A two-helix minibinder on a hemerythrin-like domain: design review

A lone cysteine sits in the middle of this site, on a helical surface where greasy side chains run alongside acidic ones. The target was a hemerythrin-like domain-containing protein from Gammaproteobacteria, and the binder was an 80-residue minibinder that laid two helices across that surface. Every structure and every outcome here was computed by a prediction model; nothing was tested in the lab.

Target sequence: MPIVWKKEMAVHNQIIDDEHKLLICLINGVEIALRAENHGMMVLFLVRELKTYTKDHFSAEEKIMLDHDYAGFSEHKRAHQDILQQIQALEESIRKAVDNEQALDAEELNLIGLLRSWIIDHVLQVDLKMRPLFD

Starting binder sequence: HLSKKEKKLLKKAHEKNVNRFGGLIAYLKKELKKAKGEKPSSDKDEKKKEKYIKFYEEFIKMIKDVISELTPDVIKSLNQ

Predicted structure:
């Protein structure tokens, strides 16, 4: 089930909200590629793109939080690290399947499903706390 | 509110990510064209080709839909 951007996800910064829309697009693209089967190298490429995009996006958010001495920085950074670890786990699972010439299966779909849930919860529960920084 | 420094930092990081996404769009379009040009040698290869084409078309369509929801400056940058 693809993630659909919703108004409630907005932190009300044009740049951050656009990056969240693009992040959602990348996650949905990985899932479509996984469901298409026999696209292991393509899926691996997309997950690596997702990892780099997410890492750069989180780094920018963290720098702004540090400049403001944001009280929630440590909790927010931990949430970012957890998400990056999930992307890495997905990448490693796909890489192993590709290296062993094995088809991608339910394990990778479960990992992307968990990642989707974590990113949605992160936007709705953690990123929204940053709204006062952008007022 | 963000300082000038923070706005510049965020804008610079955003430009990098937008450029990366633009490269992805170009790559997907290239792979779609390549897949359409392949000559399958069996019924199995024909079905594989159809699956790849369907995937690229679905993803490119989803990207176009998302682009329509972005700010004008980003839309312009990605439509080059």

The cysteine is the target's C25. Around it lay the target's L22, L26, I32, M42, F45 and L46, with the acidic E19, E49 and D56 toward one side. In the starting model, binder helix 1 placed N17, R20, F21 and Y27 here, and helix 2 placed F55, M62, I63 and V66. This starting binder was the first baseline.

If R20N, Y27W and L28M were introduced into the binder together, binding to the target was predicted to weaken sharply, so the baseline stood. On helix 1, R20 had formed a salt bridge with target E49 and packed on T52; N20 held no steady contact. W27 kept M42 but lost F45, while M28 gained M42. Uncharged asparagine could not replace the salt bridge, which probably contributed.

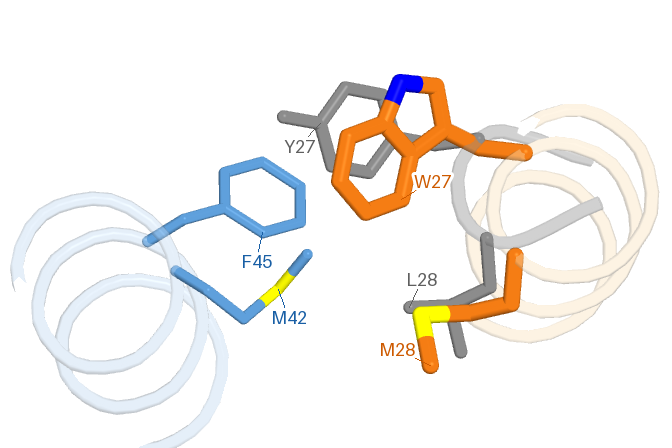
Close-up of Y27W and L28M near target M42 and F45, with the old side chains in gray, the new ones in orange and the target's residues in blue. Here and below, any dashes link polar atoms that lie close in one sampled model; the discussion ignores those that don't recur across predictions.

Entry for the N17R, I63W variant of this binder. Verdict: impaired binder by a wide margin, as modelled, and not carried forward. N17, on helix 1, had hydrogen-bonded to target E19 and packed on E19 and Y53. R17 formed a salt bridge with E19 and packed on Y53 and D56. On helix 2, I63 had packed on C25, whereas W63 met L22 instead. Tryptophan's bulk may have been the problem, since the arginine's contacts looked sound.

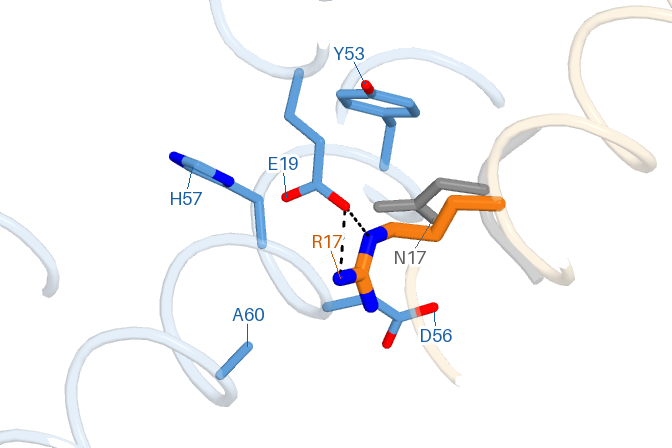
Close-up of N17R with target E19, Y53, D56, H57 and A60.

For the binder in complex with the target, the M62Q, I63T variant was a predicted affinity-reducing change, and the baseline was kept. M62, on helix 2, had packed on target C25, N28 and I32; Q62 only brushed C25 and N28. I63's packing on C25 also thinned to a light touch with T63. E69 gained a salt bridge with K21, but T71 lost its hydrogen bond to D18. Two polar side chains were likely a poor match for this greasy patch.

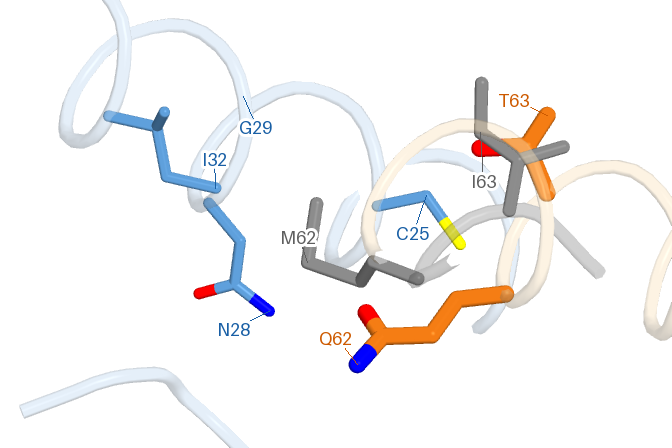
Close-up of M62Q and I63T with target C25, N28, G29 and I32.

Owing to E6H and R20S, the complex weakened greatly in the model, and neither mutation was retained. Near the start of helix 1, E6 had sat close to the like-charged D67 of the target while hydrogen-bonding to H68. H6 hydrogen-bonded to D67 and packed on I64, D67 and H68. S20, however, had only a faint contact with E49 where R20 had made a salt bridge. Losing that positive charge seems the likelier cause, though the pair was not separated.

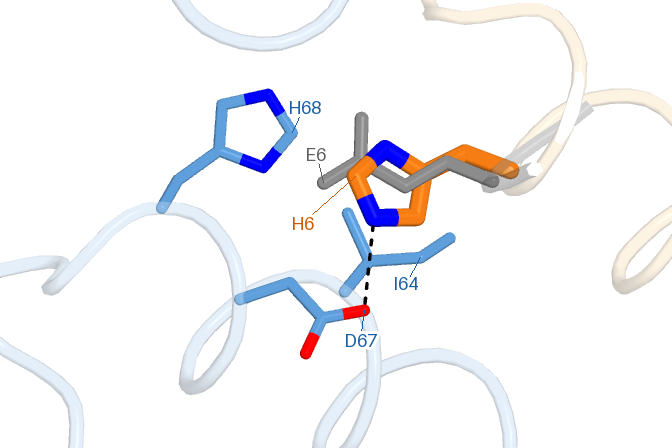
Close-up of E6H with target I64, D67 and H68.

The model suggested that F21H and E58Q left affinity for the target lower than before, so the baseline did not change. F21, on helix 1, had packed on target L22, C25 and L26. H21 kept L22 and L26, added Y53 and hydrogen-bonded to the backbone of L22, but lost C25. On helix 2, Q58 packed on I32, which E58 had only grazed. Histidine's greater polarity may have cost more than its new hydrogen bond returned.

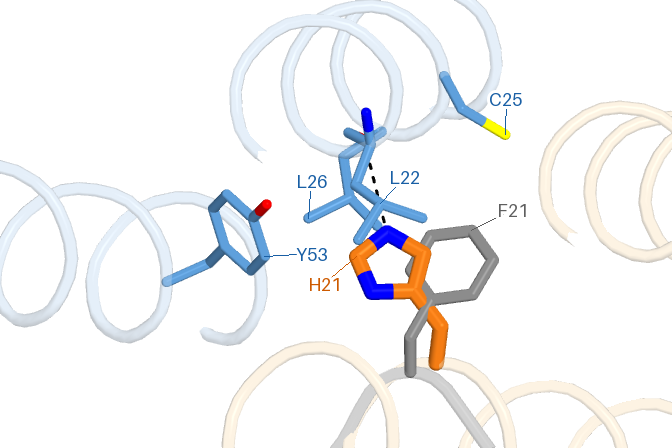
Close-up of F21H with target L22, C25, L26 and Y53.

If L9M and M62K were introduced into the binder, binding to the target was predicted to weaken; both were dropped. M9, on helix 1, packed on target A60, K63 and I64, more than L9 had managed with K63 alone. K62, on helix 2, kept I32 but lost C25 and N28. A charged lysine probably suited these mostly nonpolar surroundings less well than methionine.

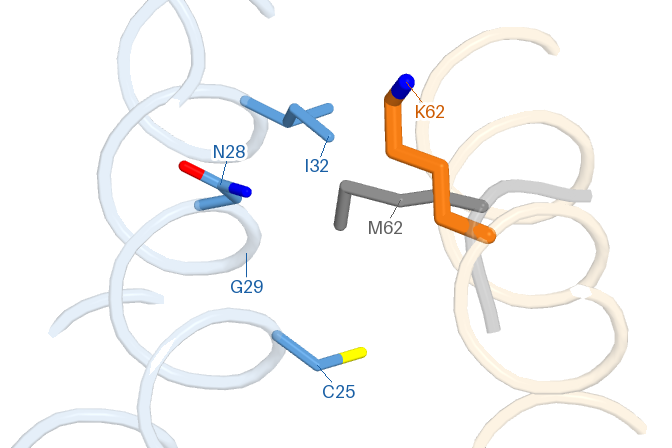
Close-up of M62K with target C25, N28, G29 and I32.

Entry for the K16R, S41K, E58L variant of this binder. Verdict: improved binder, as predicted, and all three mutations entered the baseline. L58, on helix 2, packed on target I32, where E58 had barely reached it. R16 lost K16's faint contact with D56, and position 41, in the loop between the helices, touched nothing before or after. M62 lost C25, and T71 lost Q14 and its hydrogen bond to D18. With so little gained, the contacts did not explain the result.

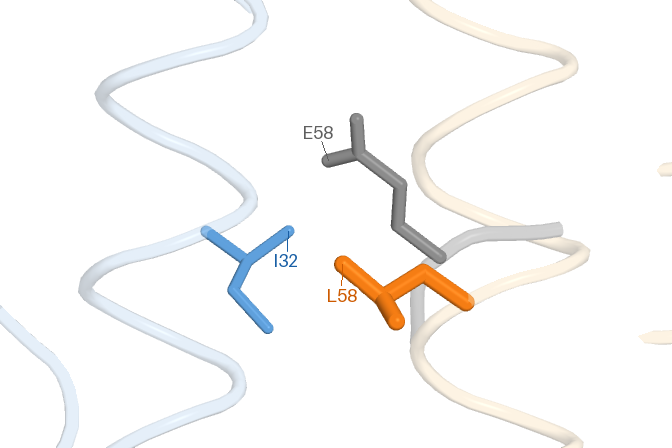
Close-up of E58L with target I32.

For the binder in complex with the target, the K48I, V66L variant was a predicted affinity-reducing change, and the baseline held. Position 48 had no steady target contact either way. V66 and L66, on helix 2, both packed on target K21, L22 and C25. Elsewhere M62 regained C25, but L10 lost I15, M62 lost N28 and I63 lost C25. Leucine's extra size may have disturbed its neighbors.

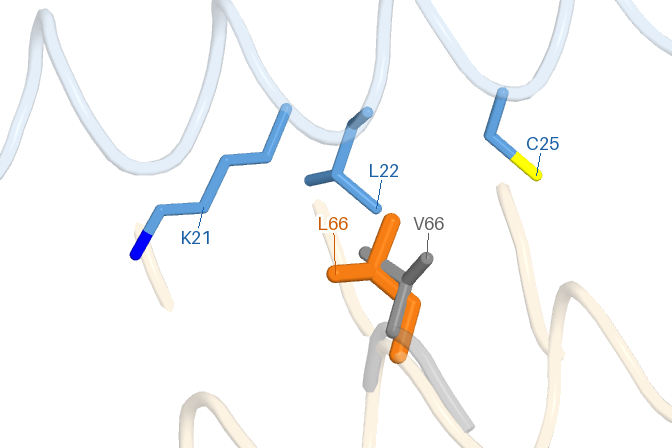
Close-up of V66L with target K21, L22 and C25.

Owing to L9V, Y56E and M62V, the complex weakened greatly in the model, and none was kept. V9 packed on target A60 and K63, which was more than L9 had been doing. On helix 2, Y56 had packed on M42, but E56 scarcely met it. V62 grazed C25 and I32, where M62 had packed on N28 and I32. K51 also lost its salt bridge with E37. A charged side chain and a shorter one were probably weak substitutes against this greasy surface.

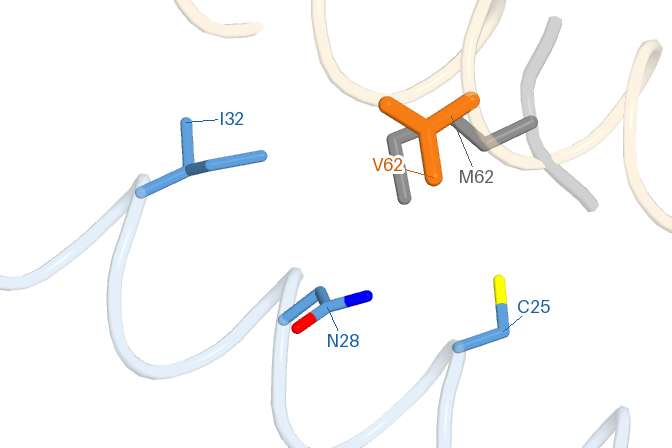
Close-up of M62V with target C25, N28 and I32.

The model suggested that N17D and E50A left affinity for the target lower than before, and the baseline was unchanged. In that baseline, N17 hydrogen-bonded to target E19 and Y53. D17 kept the bond to Y53 and the packing on L22 and Y53, but now sat close to E19 with the same negative charge. Position 50 had no steady contact in either form. Repulsion between D17 and E19 is the plain suspect.

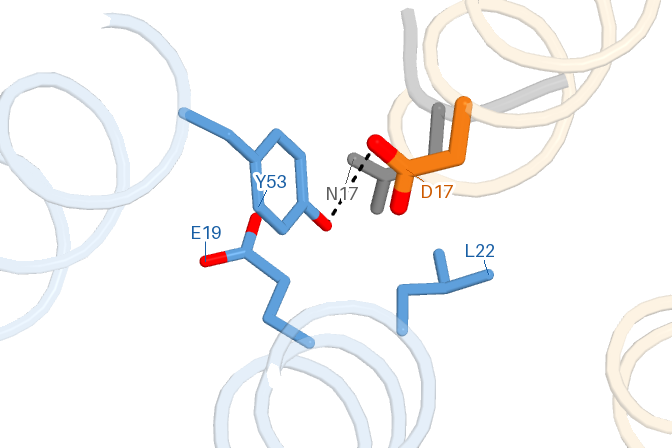
Close-up of N17D with target E19, L22 and Y53.

If R16K and F55H were introduced into the binder, binding to the target was predicted to weaken, so neither was adopted. F55, on helix 2, had packed on target I32, A33, M42 and L46. H55 kept only I32 from that set and turned to R35 and A36. K16 brushed D56. The more polar histidine was probably a poorer partner for the greasy cluster.

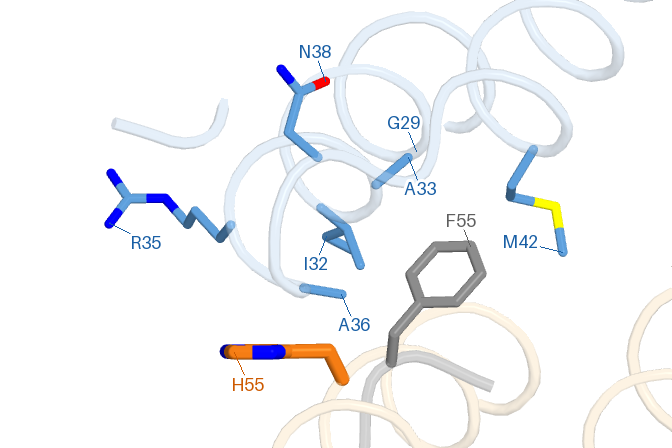
Close-up of F55H with target G29, I32, A33, R35, A36, N38 and M42.

Entry for the F55W, V66E variant of this binder. Verdict: impaired binder, as modelled, with the baseline retained. W55 kept all four of F55's partners, added target N38 and hydrogen-bonded to the backbone of G29. E66 still packed on K21 and L22 but lost C25, and M62 lost N28. The charge brought in at position 66 looks the likelier liability, though tryptophan was not cleared.

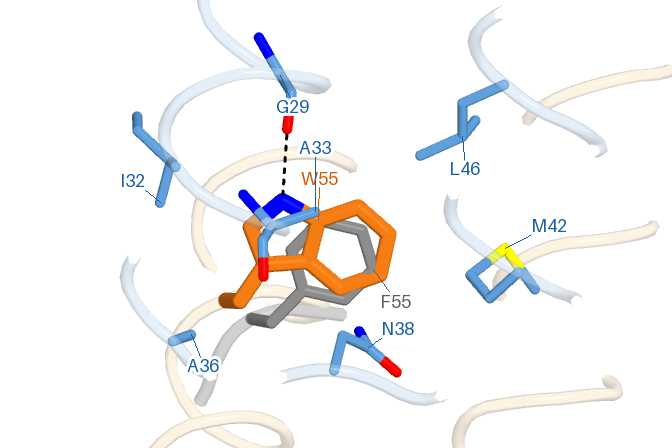
Close-up of F55W with target G29, I32, A33, A36, N38, M42 and L46.

For the binder in complex with the target, the N17R, R20W variant was a predicted affinity-reducing change and was set aside. R17 made a salt bridge with target E19 but lost L22 and the hydrogen bond to Y53. R20 had by now been packing on Y53 and pairing with D56; W20 packed on L26 and E49 instead. L10, A13 and F21 each lost a contact, while H1 and L2 gained some at the far end. Tryptophan has no charge to offer D56, a probable part of the loss.

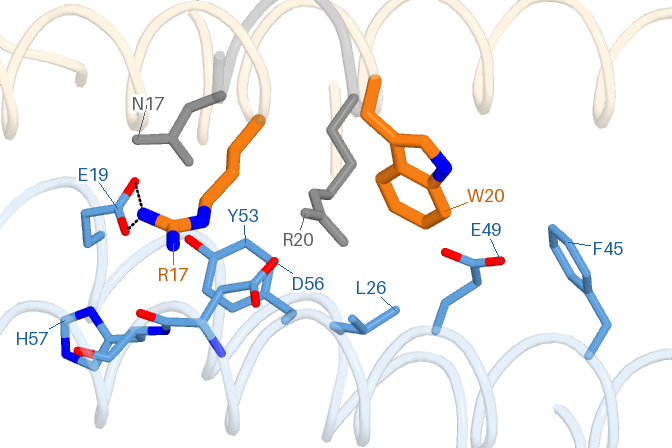
Close-up of N17R and R20W with target E19, L26, F45, E49, Y53, D56 and H57.

Owing to F21Q and L28Y, the complex weakened greatly in the model, and the baseline stayed. F21 had packed on target L22, L26 and Y53; Q21 held only L22. Y28, also on helix 1, packed on M42 and L46, well beyond L28's light touch on M42. Polar glutamine probably could not make up for the lost aromatic ring.

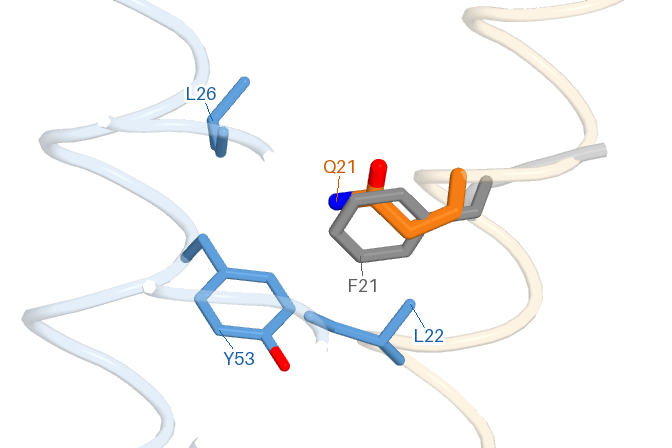
Close-up of F21Q with target L22, L26 and Y53.

The model suggested that A13K, F21W and L28A left affinity for the target far lower than before, and all three were discarded. K13 formed salt bridges with target E19 and D56 but gave up A13's packing on I15. W21 met L22 and C25 while losing L26 and Y53, and A28 touched nothing steadily. N17 also lost its hydrogen bond to Y53. The larger tryptophan may not have fitted the space phenylalanine used.

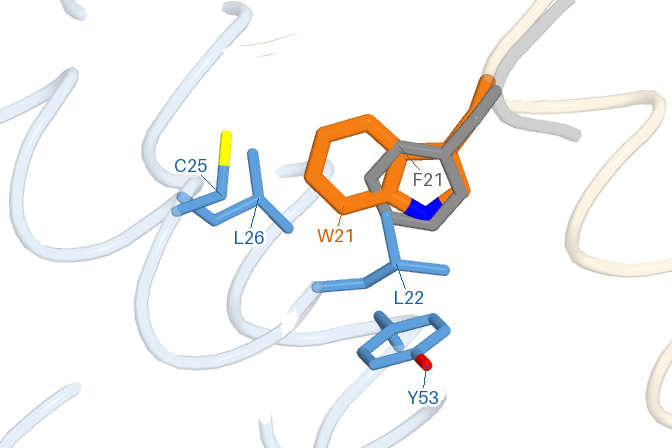
Close-up of F21W with target L22, C25, L26 and Y53.

If F21W, Y52S and F55N were introduced into the binder, binding to the target was predicted to weaken sharply, and the baseline remained. W21 packed on target L22, C25 and Y53 but not L26. S52, on helix 2, exchanged Y52's packing on N38 for a hydrogen bond to it. N55 packed only on A36, losing I32, A33, M42 and L46. Small, polar asparagine was probably a poor stand-in for phenylalanine there.

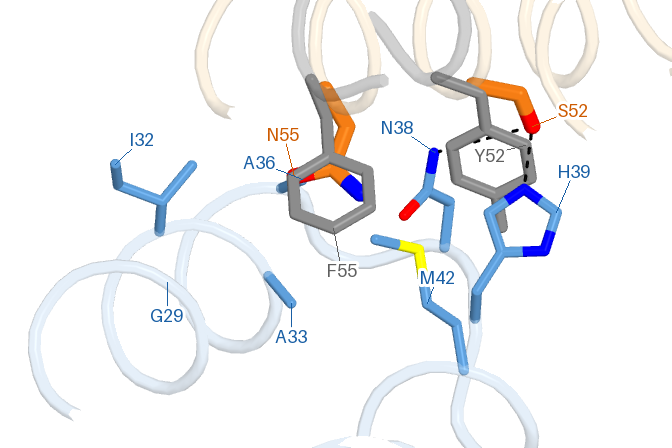
Close-up of F55N and Y52S with target G29, I32, A33, A36, N38, H39 and M42.

Entry for the F21H, F55Y variant of this binder. Verdict: strongly impaired binder, as predicted, and not carried forward. H21 kept F21's packing on target L22, L26 and Y53 and hydrogen-bonded to the backbone of L22. Y55 packed on I32 and A36 but lost A33, M42 and L46. Tyrosine's added hydroxyl may have been unwelcome in so greasy a spot.

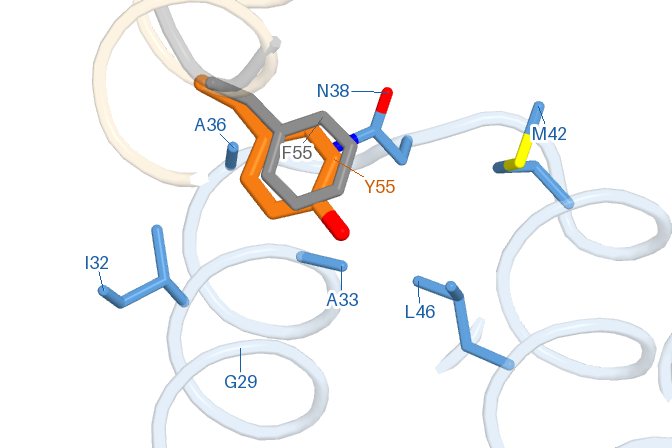
Close-up of F55Y with target G29, I32, A33, A36, N38, M42 and L46.

For the binder in complex with the target, the Y52A, L58E variant was a predicted affinity-enhancing change, and it became the baseline. A52 barely met target N38, on which Y52 had packed. E58 restored the original residue and still packed on I32. Near the binder's end, the backbone of D73 and the side chain of S77 both gained hydrogen bonds to Q14. Those may have helped, but the contacts at the two mutated positions did not explain the gain.

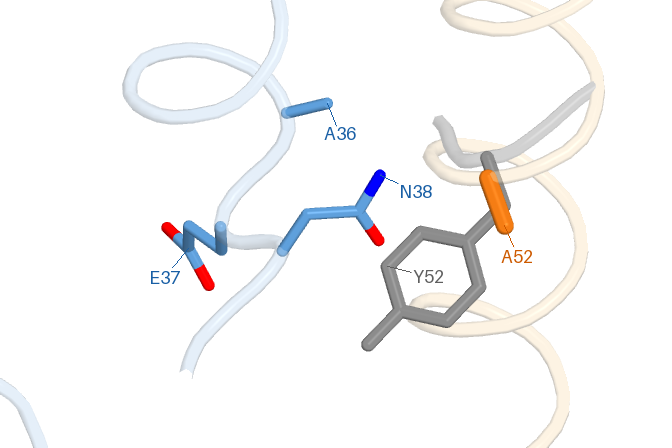
Close-up of Y52A with target A36, E37 and N38.

That last design was the best overall, with a large predicted improvement over the start. It differed from the starting binder by K16R, S41K and Y52A.

Final binder sequence: HLSKKEKKLLKKAHERNVNRFGGLIAYLKKELKKAKGEKPKSDKDEKKKEKAIKFYEEFIKMIKDVISELTPDVIKSLNQ

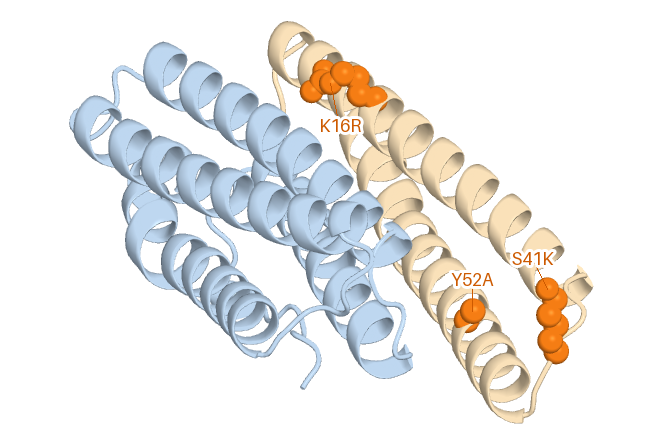
The whole final complex, with the target in pale blue, the binder in pale orange and the side chains that differ from the start as orange spheres.

The predictions favored a greasy core on this target. Binder F55 met I32, A33, A36, M42 and L46, and histidine, tryptophan, asparagine and tyrosine there all appeared in weaker designs. F21 met L22, L26 and Y53, and histidine, glutamine and tryptophan fared no better. M62 was best left as a long, nonpolar side chain, and I63 and V66 were best kept as they were around C25. Y56 covered M42, and F59 and L24, never mutated, added greasy contacts to L46 and F45.

Along the acidic edge, the predictions favored a positive charge at position 20, facing D56, and a neutral asparagine at 17, between E19 and Y53. Arginine at 17 paired with E19 yet came only in weaker designs, so a new salt bridge was no guarantee. K51, also never mutated, paired with E37. Position 52 tolerated alanine, and position 58 showed no clear preference. Most of these mutations arrived in groups, so each lesson is a lean rather than a proof. The safest course is to avoid polar or charged side chains in the core, negative charge beside E19, and the loss of R20.